# A nanobody against a Fictibacillus ACT domain-containing protein

The starting design was a 119-residue nanobody set against an ACT domain-containing protein from Fictibacillus. All structures and outcomes here were computed, with designs judged at their predicted interfaces, and none was measured.

Target: MATIQTRTQFKFAANDSTVSRILKKIASQQINITAFSLVKDKFNTVFLVVGPSDANNQSDNCMVRRILSAGNIPFYEKNVIQMNFEAGIPGVFSKIYNVLYRKVGIEAIYNGEDNSLYLSVSNITRAMRILQKILS

Starting nanobody: QVQLQESGGGLVQAGGSLRLSCAASGIVLGISKVAWYRQTPGKQRERIAIIILGDLRHYVDSVKGRFTISRDDAKNTMYLQMNSLIPEDTAVYYCNLGIYVDGREYEFWGRGTQVTVSS

Predicted complex (target, then binder):
């Protein structure tokens, strides 16, 4: 089933032990991580989306804010695009990237649960318009 | 609401060709997926061809190069051109349509059409 919607993304940088502590606290609160990307350079850069795709995630998002704040971890929230597609179709990444890269800035693309794709972009309204056009 | 009507099935000799059509009626806005499936007795329904994201096409290996999926949005009709048919292509063929409304895709299925390939 194809869908397109927006989700709250948390972005932060932390060392290995701090990331481990954050993940343990999220798990202890029974909060599901729906999408997660970690890229290590000097520190871990983490992109995180929590809560079920089909639910209001305000309480889960609020708890993640509390966990990060209590740890004195600087973080950023922004809306990102979540898309779902039919599984096993080659060329989806190429199509998505090619319609977007000359139109919006792309900060990150990562996978989530249930064959979903997450897009962190500079102009989410423009990106949504482009993507909705090729979906229909 | 949306109704799918397949046509073009039947009996054909090996090496022959058929063109299956799937006409969509009702309010057909925002077609997000066009697919053809086939099913032989005792097996699960198999997706053999698909169009998504406007123009991204994919075929399973067993039909690649022989079958061509297409759509005609002006007629709300989807097609499967089947060339170089072999007896293993004998199956019930189903069209499958995805319609994108309010951030969600809704699926619709045809009733199926029999294709029989004789040696």

Numbering runs sequentially along each chain, without an antibody scheme.

The binder's CDR2 lay across the target's E86–G91 loop and neighboring helices, with L53 among target F85, V92, K95, I96 and I134. Binder K33 and framework R47 formed salt bridges with target E86, and binder D55 formed one with target K95. CDR3 reached the target's N-terminus through Y100 and E105.

Each step made substitutions in the template, the best binder so far.

## 1. H58W and Y100L

H58W with Y100L scored above the starting design and became the template. In CDR2, tryptophan kept histidine's contacts with target I89 and P90, offering them a broader nonpolar face. In CDR3, leucine gave up target T3 and I4 but retained L135, which binder L53 now also reached. Either substitution could explain the gain.

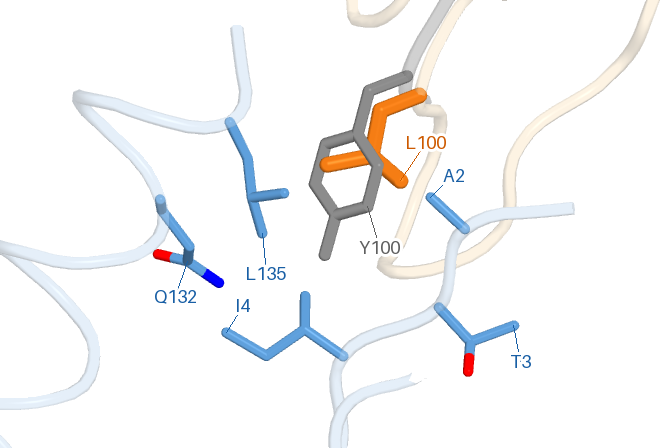
Y100L near target T3, I4 and L135, with the old side chain gray, the new one orange and target residues blue. Here and below, any dashes link polar atoms that lie close in one sampled model; some don't hold up in repeat predictions, and the text doesn't count them.

## 2. L53M

L53M was predicted to bind better and was carried forward. Methionine retained target F85, V92 and L135, traded I134 for I96, and made a backbone hydrogen bond to K95. Its flexible, unbranched chain may fit this hydrophobic patch more comfortably. Neighboring contacts shifted too, and binder G54 lost its backbone hydrogen bond with target I134.

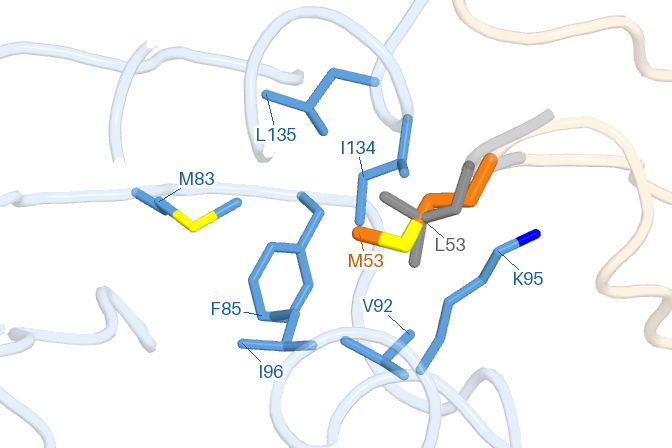
L53M among target F85, V92, K95, I96, I134 and L135.

## 3. L56I

L56I scored level with the template, which stayed unchanged. Isoleucine kept target V92 and K95 but lost G91, while binder R47 and I50 picked up target I89. Either hydrophobic isomer apparently suited this CDR2 site.

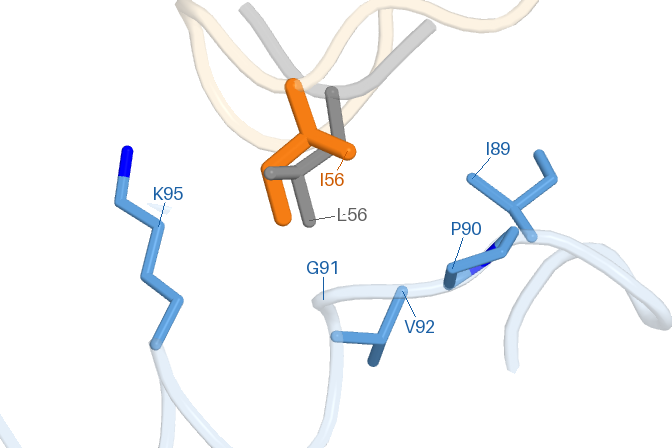
L56I beside target G91, V92 and K95.

## 4. G30L and L100E

Combining G30L and L100E scored far below the template. The variant could not be placed reliably on the target, leaving its contacts unknown. Binder G30, in CDR1, had only grazed target S136, whereas L100 had rested against A2, L135 and S136. A carboxylate beside that nonpolar leucine could be costly, though added bulk at position 30 might also be responsible.

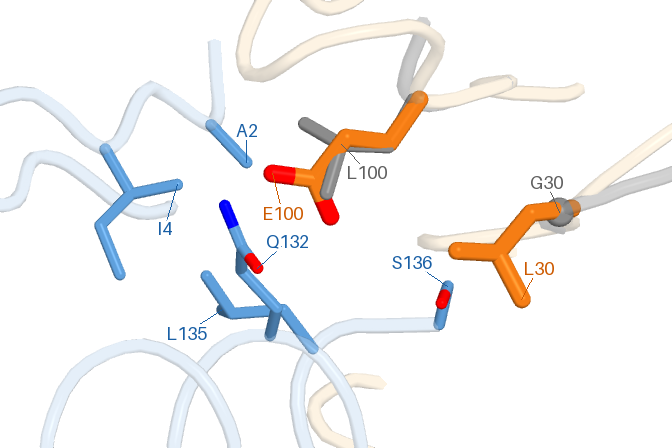
L100E and G30L overlaid on the template's pose, near target A2, L135 and S136.

## 5. K33Y and L100H

Predicted binding was far worse with K33Y and L100H. In CDR1, tyrosine lost lysine's salt bridge with target E86 and found no lasting partner. Histidine hydrogen-bonded to the backbone of target A2 but left L135 and S136. Binder G103 also lost a backbone hydrogen bond with target I4. One new polar contact apparently could not offset these losses.

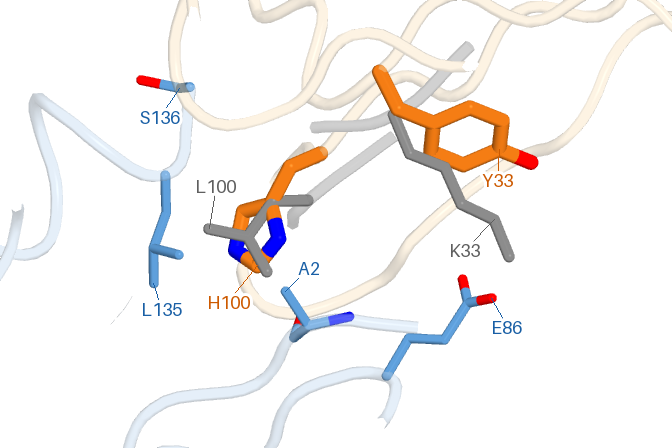
L100H and K33Y with target A2, E86, L135 and S136.

## 6. G30N, G54K, L56I and D102N

Together, G30N, G54K, L56I and D102N scored above the template and replaced it. Where glycine had only brushed target I134, binder K54 lay against it and hydrogen-bonded to the backbone of S136. Lysine suits such a site, with a nonpolar stem and a hydrogen-donating tip.

Binder N30 still just grazed target S136, position 102 remained without a stable contact, and I56 behaved as in step 3. Binder M53 lost target F85, and binder L100 lost target A2. G54K was the likeliest contributor, but was never tested alone.

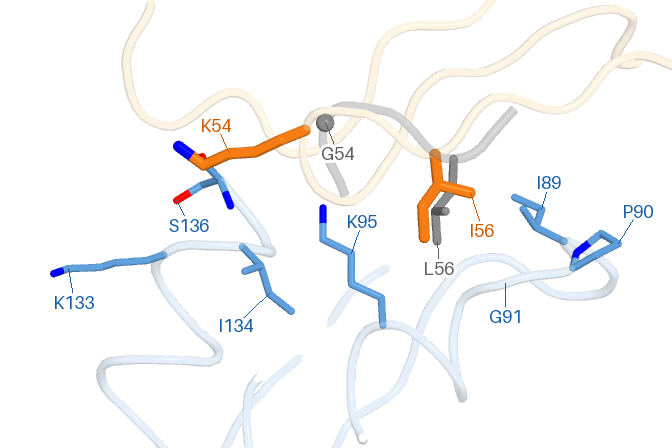
L56I and G54K near target K95, I134 and S136.

## 7. I56A and L100I

The pair I56A and L100I fell far below the template, and no dependable binding arrangement emerged. Alanine would shorten the side chain that had covered target V92 and K95. Isoleucine would move the branch point of the one touching target L135 and S136. Either change might have loosened the fit.

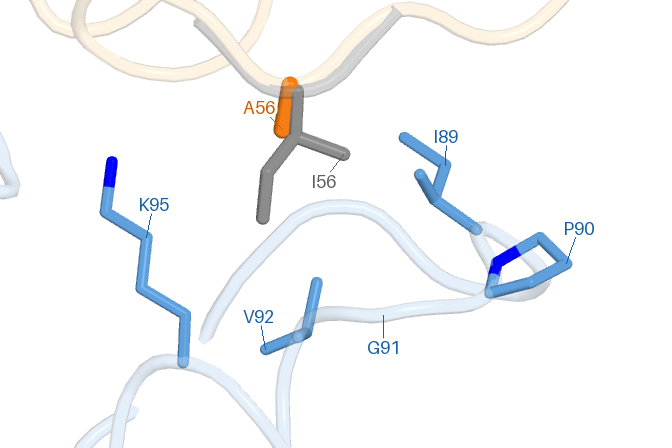
I56A overlaid on the template's pose, beside target V92 and K95.

## 8. M53L and E105S

M53L with E105S was predicted to bind worse. Leucine kept most of methionine's contacts, reaching target F85 but losing I96. In CDR3, serine gave up glutamate's contact with target M1 and hydrogen bonds to A2, making a backbone hydrogen bond to T3 instead. The result agreed with step 2's preference for methionine, although E105S could share the cost.

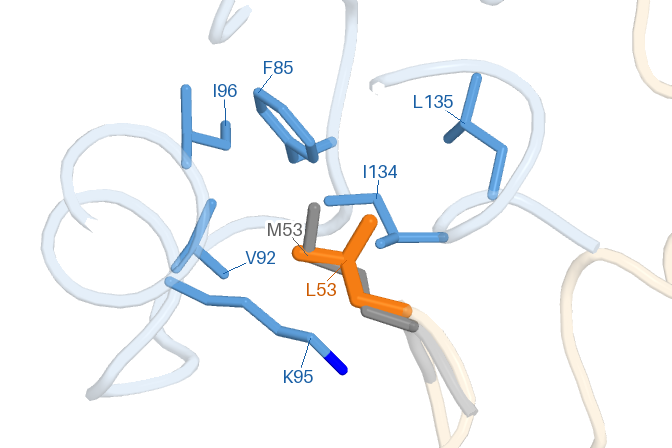
M53L among target F85, V92, I96 and L135.

## 9. I50N

On its own, I50N scored far below the template. This CDR2 isoleucine had nestled against target E86 and I89, whereas asparagine offered only a hydrogen bond to E86. Binder E105 no longer sat near the like charge of target E86, yet that did not compensate. Nonpolar coverage here seemed worth more than a hydrogen bond.

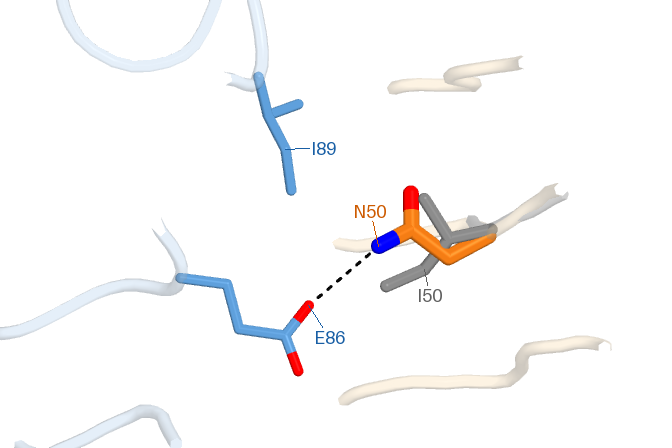
I50N beside target E86 and I89.

## 10. N30Q and R104Y

N30Q and R104Y gave worse predicted binding. Glutamine, like asparagine, merely skimmed target S136. In CDR3, tyrosine settled against target T3, where arginine had only lightly touched A2 and T3. Binder K33 lost its close packing against target E86, which may have mattered, but the contacts did not clearly explain the decline.

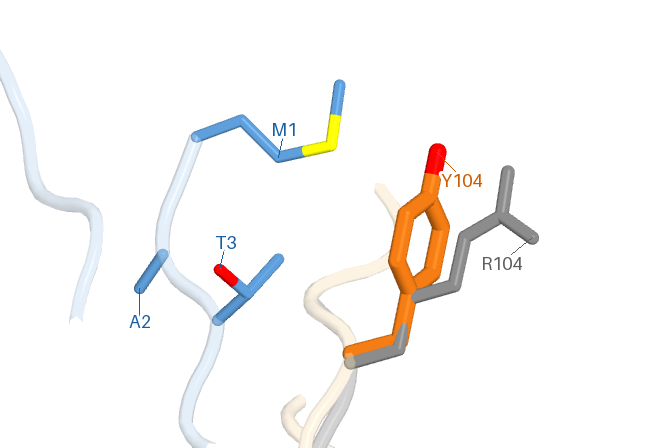
R104Y near target M1, A2 and T3.

## 11. I52L and G103D

With I52L and G103D, the design scored far below the template. Its position on the target was too uncertain to interpret. Binder I52 had lain against target E86 and I89, and binder G103 had paired backbones with target I4. Leucine's different branching might disturb the former, while aspartate might restrict a backbone conformation that glycine allowed.

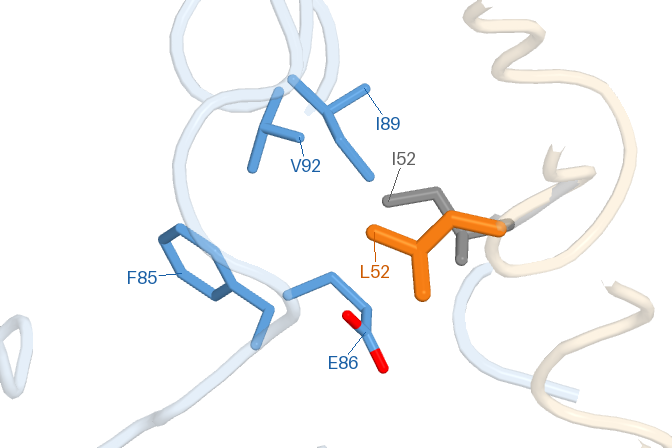
I52L overlaid on the template's pose, near target E86 and I89.

## 12. K54Q, D55T, R104Y and E107D

The set K54Q, D55T, R104Y and E107D was predicted to bind worse. Binder Q54 retained target I134 and S136 and added a hydrogen bond to the backbone of K133. Binder T55 reduced the salt bridge with target K95 to a hydrogen bond. In CDR3, Y104 again met target T3, and D107 withdrew from the like charge of target E86. The lost salt bridge was a plausible cause, though R104Y had also appeared in step 10's decline.

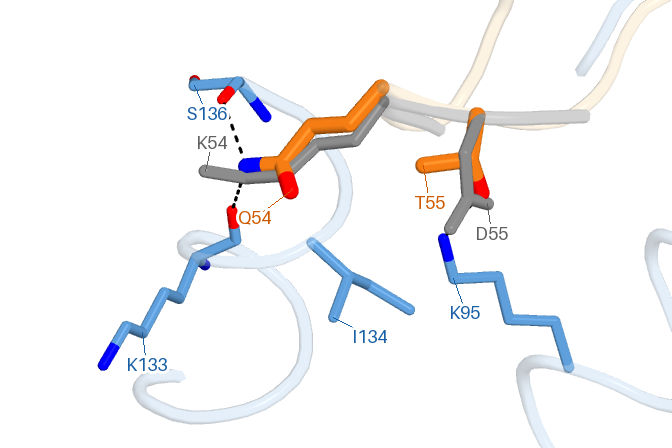
K54Q and D55T with target K95, K133, I134 and S136.

## 13. W58Y

W58Y scored below the template. Tyrosine touched target I89 and P90, although tryptophan by now touched only I89. However, binder K33 lost its packing against target E86, and binder R47 lost its hydrogen bond to the backbone of target A87. The larger ring may have helped seat these neighbors on the loop.

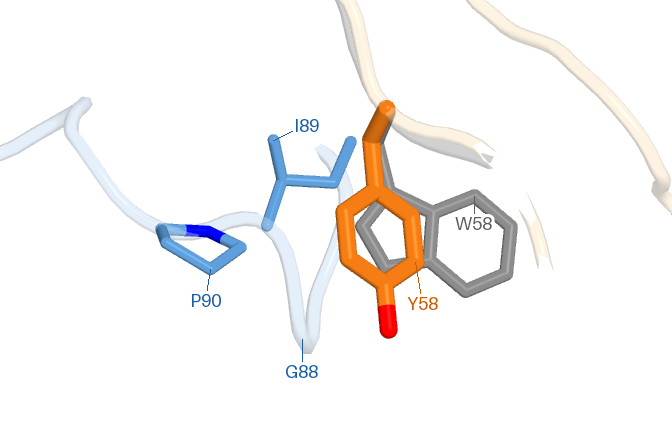
W58Y beside target G88, I89 and P90.

## 14. E105D and E107D

Shortening two CDR3 glutamates, through E105D and E107D, worsened predicted binding. Both positions escaped the nearby negative charge of target E86. But binder D105 lost glutamate's packing and its hydrogen bonds with target A2, making just a backbone hydrogen bond with M1, while D107 held no persistent contact. Reach at position 105 probably mattered more than relief from repulsion.

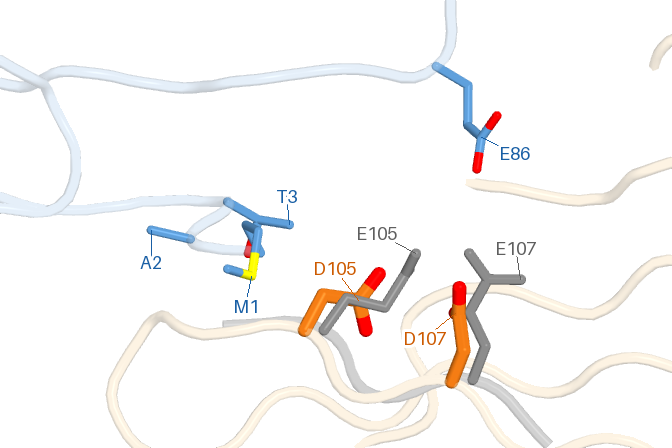
E105D and E107D near target M1, A2 and E86.

## 15. N30H, K54E, I56Q and W58F

N30H, K54E, I56Q and W58F together scored far below the template. No trustworthy complex was obtained, so the cause remained open. The substitutions put a ring near target S136, reversed the charge beside target I134, added polarity against target V92 and shrank the aromatic on target I89.

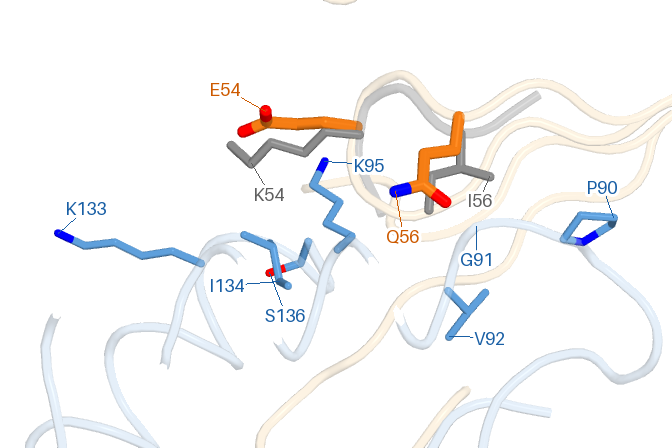
I56Q and K54E overlaid on the template's pose, near target V92, K95, I134 and S136.

## The resulting design

The best design came from step 6 and carried G30N, L53M, G54K, L56I, H58W, Y100L and D102N. It was predicted to bind far better than the start, with moderate confidence in its modelled interface.

Final nanobody: QVQLQESGGGLVQAGGSLRLSCAASGIVLNISKVAWYRQTPGKQRERIAIIIMKDIRWYVDSVKGRFTISRDDAKNTMYLQMNSLIPEDTAVYYCNLGILVNGREYEFWGRGTQVTVSS

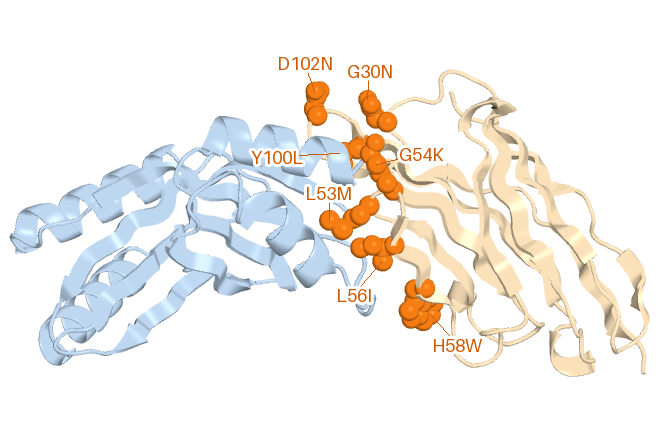
The whole final complex, with the target pale blue, the binder pale orange and side chains that differ from the start as orange spheres.

## What the target wants

The predictions favored a hydrophobic CDR2 core. Single substitutions supported binder I50 against target E86 and I89, binder W58 against target I89, and binder M53 in the patch around target V92, I96 and L135. Leucine and isoleucine served equally at binder position 56.

Evidence for the rest came from combined substitutions and was less certain. It favored binder K33 opposite target E86, alongside the untested R47, and binder D55 opposite target K95. It also favored retaining binder I52 on the loop, K54 and L100 at the target's C-terminus, and G103 and E105 along its N-terminus.

The predictions argued against making the core polar, shrinking its side chains or giving up the salt bridges. An added hydrogen bond or one less repulsion did not rescue designs that lost established packing.